The starting design is an antibody Fv, with a heavy chain (HC) and a light chain (LC), directed at an integrase from Pseudomonas.

Target sequence: MAIKLKRSNLQEDKYVYTWKRDKGDGKYIGPLDRAKVDKDEGYEVLEFIENLMNVHRKDKLSDVHAVENVLHAPELSTVVSRSDLNIVAKAALRW

Starting design: VH: EVQLVESGGGLMRPGGSLKLSCAASGFTFSDYAMSWVRQTPEKRLEWVAYIREDGSAAYYADTEKGRFTISRDNAKNTLYLQLSSLKIEDTAMYYCVRVETKDNVLDYWGQGTSVTVSS VL: DIKMTQSPSSMYASLGERVTFTCKASQDVGTAVSWFQQRPGKSPKTLIYRATNLLDGVPSRFSGSGSGQDYSLTISSLEYEDMGVYFCLQTQLRPLTFGGGTKLELK

Predicted complex (target, then binder):
């Protein structure tokens, strides 16, 4: 069962996001992979969390917030690559 | 021309309540989030509260006592701040601030309304 | 809460001088820093958002730079109307927090 996340699922009482998907980017189709996650961009954070949770078959709001908190951990401020963040978040959450 | 006009400030005693208003004009009010920011007598700026364009969510500075409530009436182009259980430390100039939400820009400030709390 | 430290608290400069204001965050705030000018007796006016972006109508003599914890606002050539207090603000985490301000006076 694939989950689909929306803006209201993020903890905006803690984290301030930009919401810049005005360029009409829907589905990425090109050969290039996005190598980094912009942790300040709400649509990019949602997309990252949604993908990670679907891969690990998680579906609770508490799981959304747990991934979100890992992304914003101060000790991870320089960790921005998508592959590294997947590894670190999986390890931190024991998924 | 963007205009934000605050009103409703005054002299209050501790424990009192006051409702501030901000009349907005010159832009589509419902397209923008809004915020309150205050400036203390020592000239420090303090963020107070934020409310989304449609009023669906509001966030507050560390006011765990639940003393302030931000609200908006998009039909009247008006932002509100209800201040309750006022303390001397709430003495400040209160500014209504427009927030552009794509980049989270506090882009226009009103002239402010003064709140003084003294015994 | 993220602390924003501005130094110096006051500075003096002559017309035409290059003036640089600094702001240090207590933790990495990405590039989520804005700058404001408050002229004497006036409400604040926003100059810069997200570290480097000028708002429309702000003179090009103003520029911003920085990332992480260290941010600067520069006036390339000081003009009389630039007198006032300059504040930084971090907008990465709630509560939003301002620096204490730097007062700019003509020499």
């Amino acid at each position: 069962m694939a989950i689909k996340l929306k803006r209201s699922n993020l903890q905006e009482d803690k984290y301030v996001y930009t919401w810049k998907r005005d360029k009409g980017d829907g589905k990425y189709i090109g050969p290039l992979d996005r190598a980094k996650v912009d942790k300040d961009e709400g649509y990019e954070v949602l997309e990252f969390i949604e993908n990670l949770m679907n891969v690990h078959r998680k579906d609770k709001l508490s799981d959304v917030h747990a991934v979100e908190n890992v992304l914003h951990a101060p000790e991870l401020s320089t960790v921005v690559s998508r592959s590294d963040l997947n590894i670190v978040a999986k390890a931190a959450l024991r998924w | 021309e963007v205009q934000l006009v605050e009103s409703g400030g005054g002299l209050m005693r501790p424990g009192g309540s006051l409702k501030l208003s901000c009349a907005a004009s010159g832009f589509t009010f419902s397209d923008y989030a809004m915020s309150w920011v205050r400036q203390t007598p020592e000239k420090r700026l303090e963020w107070v509260a934020y409310i989304r364009e449609d009023g669906s969510a509001a966030y507050y500075a560390d006011t765990e006592k639940g003393r302030f409530t931000i609200s908006r009436d998009n039909a009247k182009n008006t932002l509100y701040l209800q201040l309750s259980s006022l303390k001397i430390e709430d003495t400040a100039m209160y500014y209504c601030v427009r927030v552009e939400t794509k980049d989270n820009v506090l882009d226009y400030w009103g002239q402010g309304t003064s709140v003084t709390v003294s015994s | 809460d993220i602390k924003m430290t501005q130094s110096p608290s006051s500075m003096y400069a002559s017309l035409g001088e290059r003036v640089t204001f600094t702001c240090k965050a207590s933790q990495d705030v990405g590039t989520a820093v804005s700058w404001f000018q408050q002229r004497p007796g006036k409400s604040p006016k926003t100059l810069i958002y997200r570290a480097t972006n000028l708002l429309d109508g702000v003179p090009s003599r103003f520029s911003g730079s920085g990332s992480g914890q260290d941010y600067s606002l520069t006036i390339s050539s000081l003009e009389y109307e630039d007198m006032g207090v300059y504040f930084c603000l971090q907008t990465q985490l709630r509560p939003l927090t301002f620096g204490g301000g730097t007062k700019l006076e003509l020499k």

Nothing here is measured in the lab: structures and outcomes alike are computed predictions. Numbering runs sequentially along each chain, and residues without an HC or LC label belong to the target.

The Fv sits mainly on a target loop, from E12 to Y17. In CDR-L3, LC Q92 and LC R94 form backbone-to-backbone hydrogen bonds with V16 and K14, respectively, while LC L93 rests against Y15. HC Y59 lies against E12 and D13, HC R52 forms a salt bridge with E12, and HC N104 touches V16 and hydrogen-bonds to the Y17 backbone. Outside this stretch, D40 takes a salt bridge from LC R50 and a hydrogen bond from LC Q92, and LC D28 touches S77. Each variant is compared with the reference, the best design up to that point.

## Variant 1: LC 30

The replacement is G to V at LC position 30, a CDR-L1 site with no steady target contact. The predicted interface is plausibly as stable as before, and the reference stays. Valine finds no partner either, which probably explains the indifference, although LC R94 gains a hydrogen bond to the Y15 backbone.

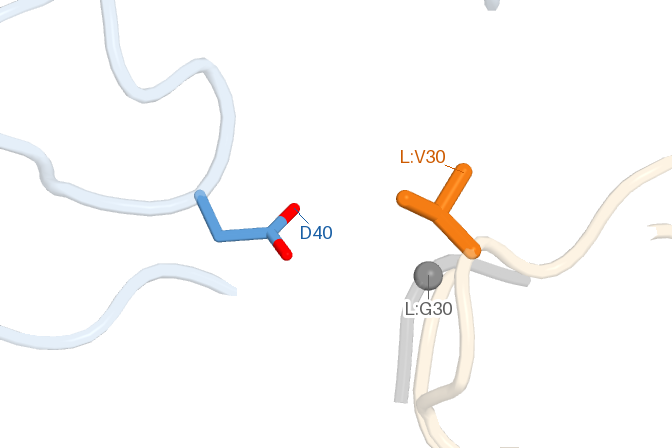
G to V at LC position 30 with D40, showing the old side chain in gray, the new one in orange and the target in blue. Each close-up shows one of several predicted models, with close polar atoms joined by dashes; only those that persist from model to model count as bonds in the text.

## Variant 2: LC 94

R to K at LC position 94 replaces an arginine that lies against D13 and V16 and hydrogen-bonds to the backbones of E12 and K14. With it, predicted affinity falls sharply, so arginine stays. Lysine keeps the charge and both hydrogen bonds but loses the packing, suggesting that arginine's broad guanidinium group supplies a fit that charge alone cannot.

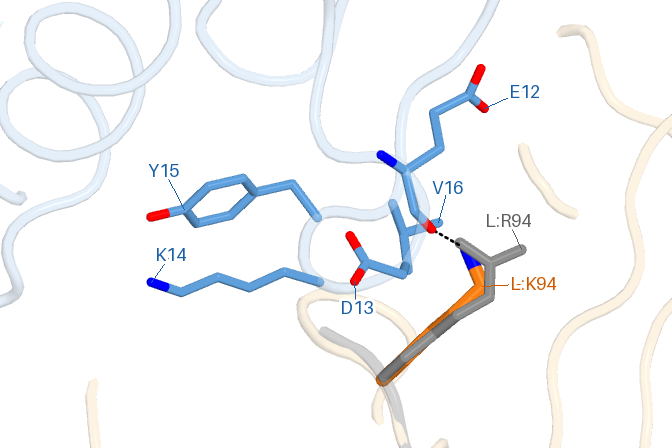
R to K at LC position 94, with E12 through V16.

## Variant 3: LC 55 and 91

This variant combines L to A at LC position 55 with T to L at LC position 91. LC L55, in CDR-L2, has no steady target contact, and LC T91 only grazes V16. In predicted binding the variant is improved, and it becomes the reference.

Neither new residue adds a contact. Instead, in CDR-H3, HC T101 gains a backbone pairing with W19 and HC K102 a backbone hydrogen bond to K20, while HC N104 stops packing against V16. The benefit may come indirectly from how CDR-H3 settles, and neither replacement can be credited alone.

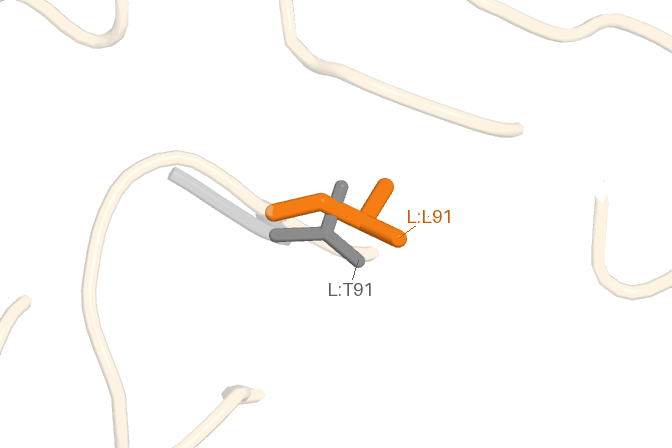
T to L at LC position 91, with no target residue near enough to draw.

## Variant 4: HC 53 and LC 93

E to G at HC position 53 comes with L to V at LC position 93. The glutamate brushes R7, and the leucine rests against Y15. Relative to the reference, the pair makes the modelled interaction weaker and is dropped. Glycine makes no steady contact, while valine still meets Y15. Losing an acid near R7 or shortening the hydrophobic side chain could each be responsible.

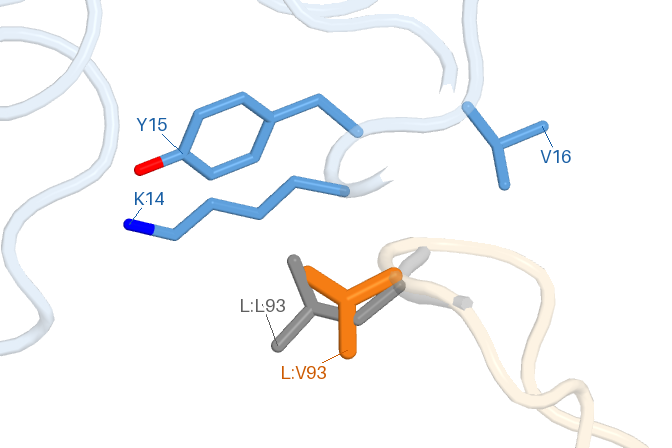
L to V at LC position 93, with K14, Y15 and V16.

## Variant 5: HC 59

Y to E at HC position 59 replaces the CDR-H2 ring lying against E12 and D13. The expected effect on affinity is detrimental, and tyrosine stays. Glutamate touches both residues, and LC R94 gains a hydrogen bond to the Y15 backbone, but a negative charge beside two acids is probably unfavorable.

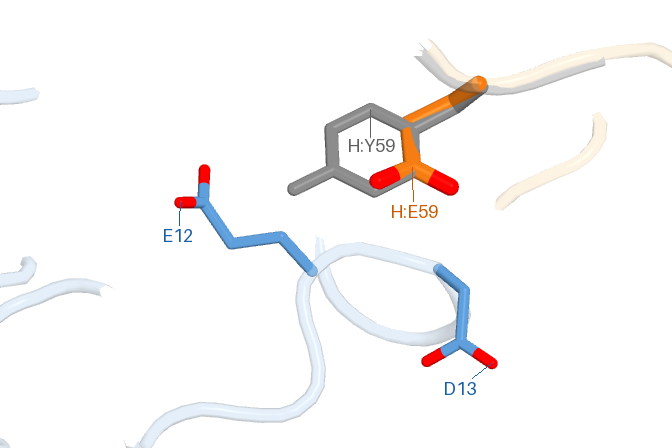
Y to E at HC position 59, with E12 and D13.

## Variant 6: LC 92

The replacement is Q to H at LC position 92. In the current reference, the glutamine pairs with the V16 backbone but lacks its initial bond to D40. The histidine form is predicted to grip the target about as tightly and is not adopted. The backbone pairing persists, as is reasonable for a bond that does not use the side chain.

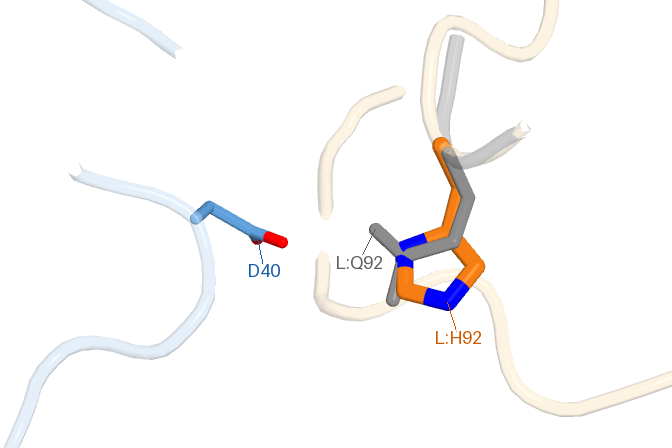
Q to H at LC position 92, with D40.

## Variant 7: HC 59 and 102

Y to D at HC position 59 accompanies K to Y at HC position 102. The original tyrosine covers E12 and D13, and the lysine lies against K20 and makes a backbone hydrogen bond to it. The modelled interface is plausibly far less stable, and both replacements are dropped. The complex cannot be placed with confidence, so its contacts are unknown. Repulsion between aspartate and the acidic pair is possible, but the two effects cannot be separated.

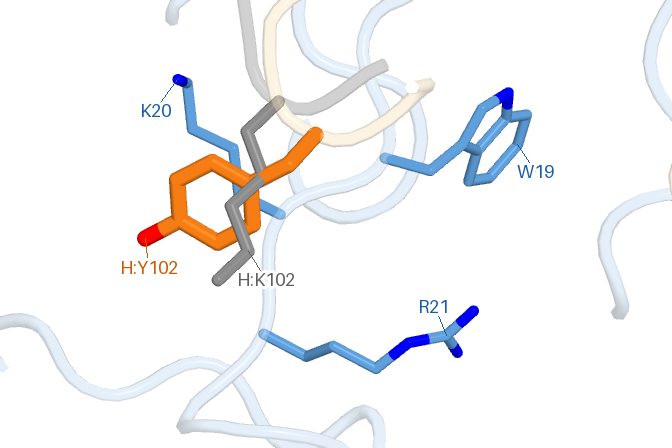
K to Y at HC position 102, with W19, K20 and R21.

## Variant 8: HC 59

Y to N at HC position 59 puts a small neutral amide in place of the ring on E12 and D13. Computed affinity falls steeply, and the reference stands. Asparagine hardly reaches either residue, although LC Q92 regains its hydrogen bond to D40. Since no charge is added, tyrosine's size and packing surface probably matter in their own right.

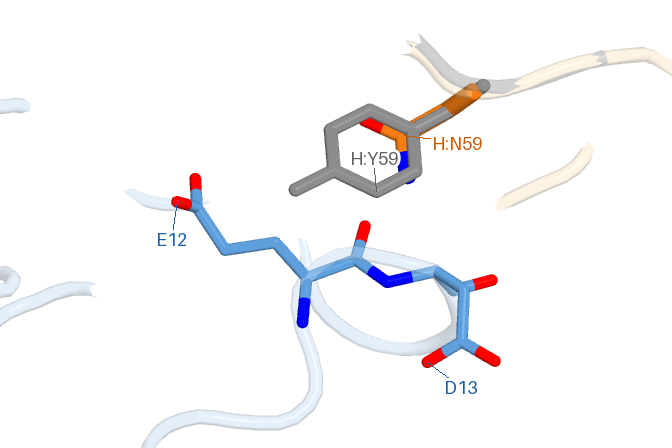
Y to N at HC position 59, with E12 and D13.

## Variant 9: LC 91

L to Q at LC position 91 changes a residue that only grazes V16. Predicted binding is essentially unchanged, and leucine stays. Glutamine makes the same marginal contact, so this site does not appear to need a hydrophobic side chain.

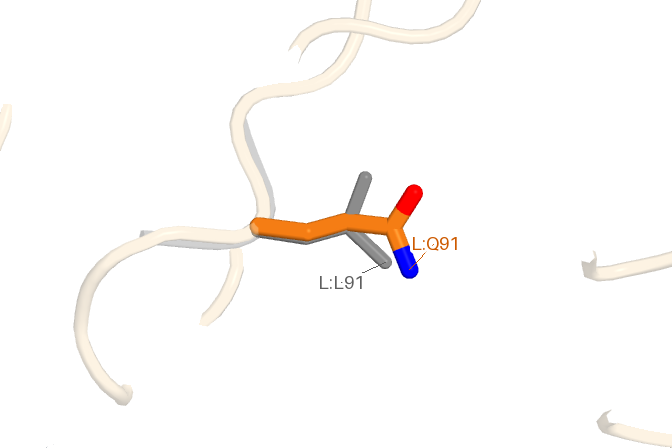
L to Q at LC position 91, with no target residue near enough to draw.

## Variant 10: LC 94

R to N at LC position 94 shortens the residue that bonds to the E12 and K14 backbones and lies against D13 and V16. It makes the predicted interaction weaker than in the reference and is not kept. Asparagine preserves all of these contacts except V16, which suggests that arginine's reach matters.

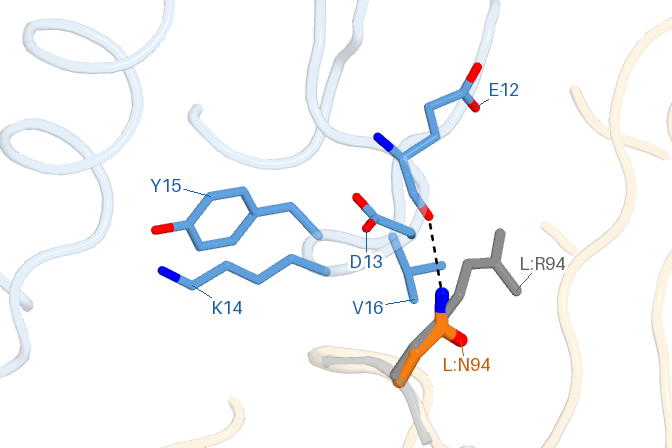
R to N at LC position 94, with E12 through V16.

## Variant 11: LC 93

L to P at LC position 93 replaces the side chain resting on Y15. The expected effect on affinity is strongly detrimental, so leucine stays.

Proline only brushes K14 and Y15. LC Q92 trades its backbone pairing with V16 for other contacts with Y15 and V16, and HC T101 and HC K102 lose their backbone bonds to W19 and K20. Proline restricts backbone geometry, so it likely distorts CDR-L3 and shifts how the Fv sits.

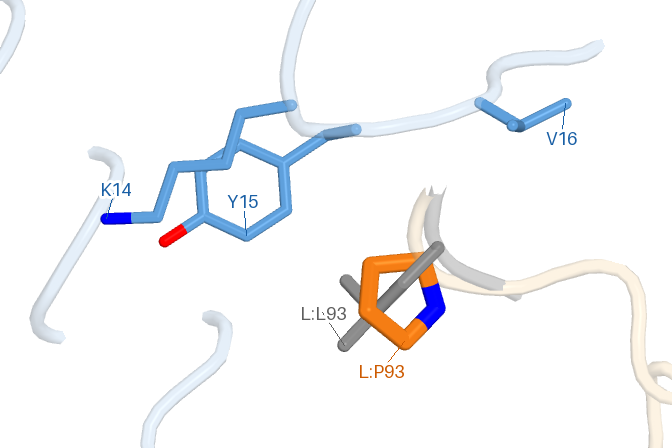
L to P at LC position 93, with K14, Y15 and V16.

## Variant 12: HC 101 and 102

T to N at HC position 101 is paired with K to I at HC position 102. The old residues make backbone hydrogen bonds to W19 and K20, respectively, and the lysine also lies against K20. This form is predicted to hold the target less tightly and is dropped. Asparagine merely skims T18 and W19, and isoleucine keeps only the K20 packing. Losing both hydrogen bonds is the likely cost, though either replacement could cause it.

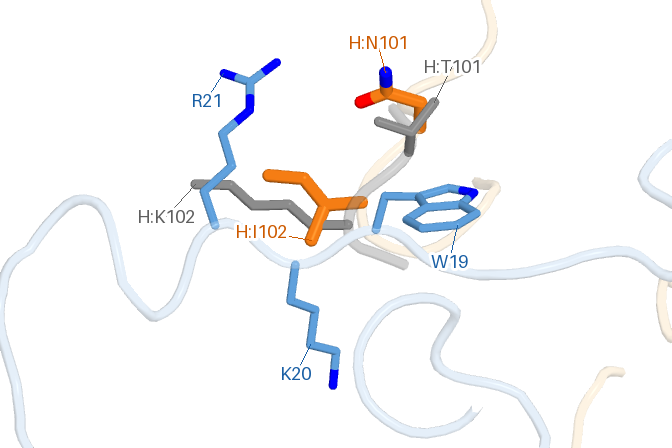
T to N at HC position 101 and K to I at HC position 102, with W19, K20 and R21.

## Variant 13: HC 104 and LC 94

N to T at HC position 104 comes with R to K at LC position 94. The asparagine bonds to the Y17 backbone, and the arginine contacts E12, D13, K14 and V16. The computed interface is plausibly less stable, and the reference stands. Threonine keeps the Y17 bond, lysine keeps all but the V16 contact, and HC K102 loses its backbone bond to K20. This fits the earlier results at LC 94, but threonine's own effect is unresolved.

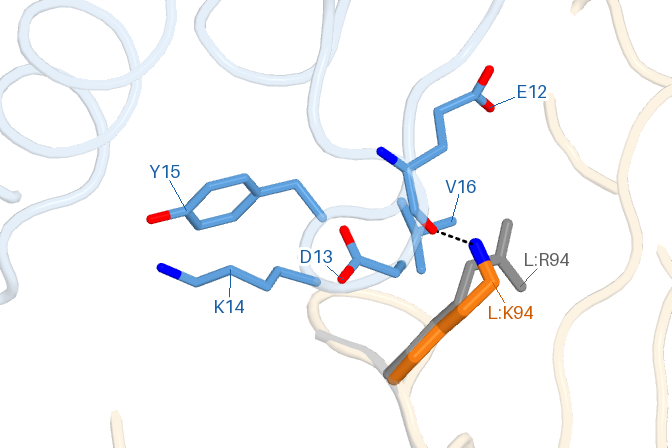
R to K at LC position 94, with E12 through V16.

## Variant 14: HC 101

T to D at HC position 101 changes a residue whose only contact is its backbone pairing with W19. Predicted affinity rises, and this variant becomes the reference. Aspartate keeps the pairing and adds salt bridges to R7 and R21, while HC E53 also gains one to R21. The likely reason is that a short acid complements these arginines without disturbing the backbone.

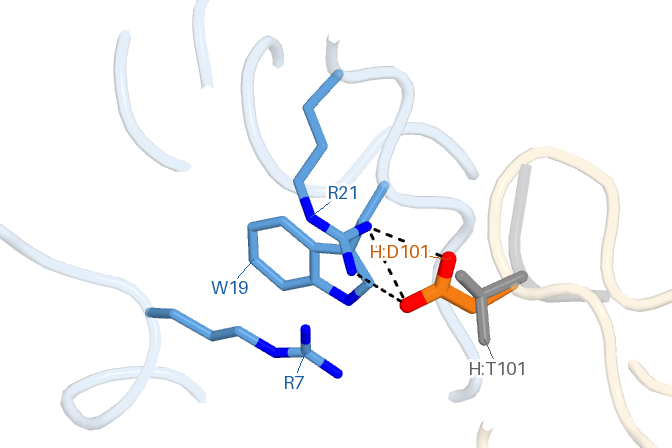
T to D at HC position 101, with R7, W19 and R21.

## Variant 15: LC 92

Q to K at LC position 92 replaces the glutamine paired with the V16 backbone. In modelled binding the variant is improved, and it becomes the reference. Lysine retains the pairing and forms a salt bridge with D40. Its length and positive charge probably supply what glutamine and the mostly neutral histidine do not.

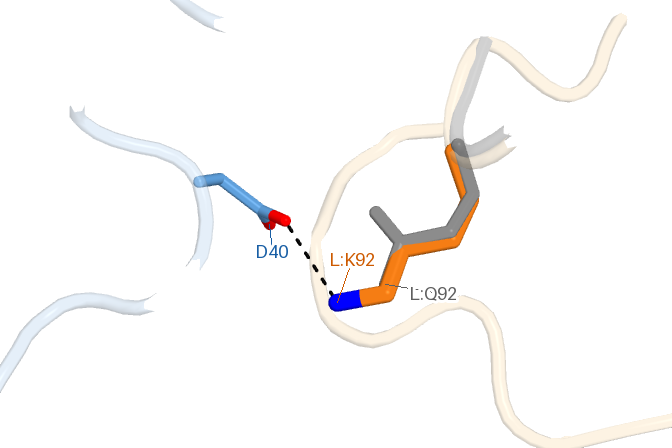
Q to K at LC position 92, with D40.

## The resulting design

The best design overall is variant 15: VH: EVQLVESGGGLMRPGGSLKLSCAASGFTFSDYAMSWVRQTPEKRLEWVAYIREDGSAAYYADTEKGRFTISRDNAKNTLYLQLSSLKIEDTAMYYCVRVEDKDNVLDYWGQGTSVTVSS VL: DIKMTQSPSSMYASLGERVTFTCKASQDVGTAVSWFQQRPGKSPKTLIYRATNLADGVPSRFSGSGSGQDYSLTISSLEYEDMGVYFCLQLKLRPLTFGGGTKLELK

It carries L to A at LC position 55, T to L at LC position 91, Q to K at LC position 92 and T to D at HC position 101. Its predicted binding is far better than that of the starting design, and its interface is modelled with confidence.

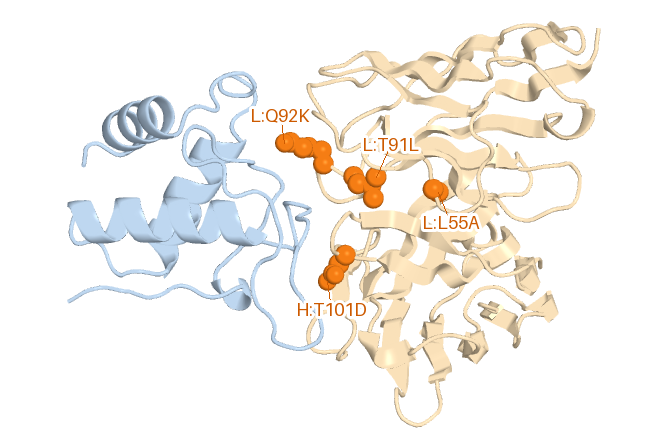
The whole final complex, with the target in pale blue, the binder in pale orange and side chains that differ from the start as orange spheres.

## What the target wants

The predictions favor a binder that follows the E12 to K20 loop with backbone hydrogen bonds from CDR-L3 and CDR-H3, and adds complementary charges alongside: an aspartate at HC 101 for R7 and R21, and a lysine at LC 92 for D40. For packing, they favor tyrosine at HC 59 against E12 and D13, leucine at LC 93 against Y15, and arginine at LC 94 reaching V16. LC 30 and LC 91 appear more tolerant.

They disfavor small or acidic residues at HC 59, lysine or asparagine at LC 94, proline at LC 93, and CDR-H3 changes that give up the backbone bonds to W19 and K20.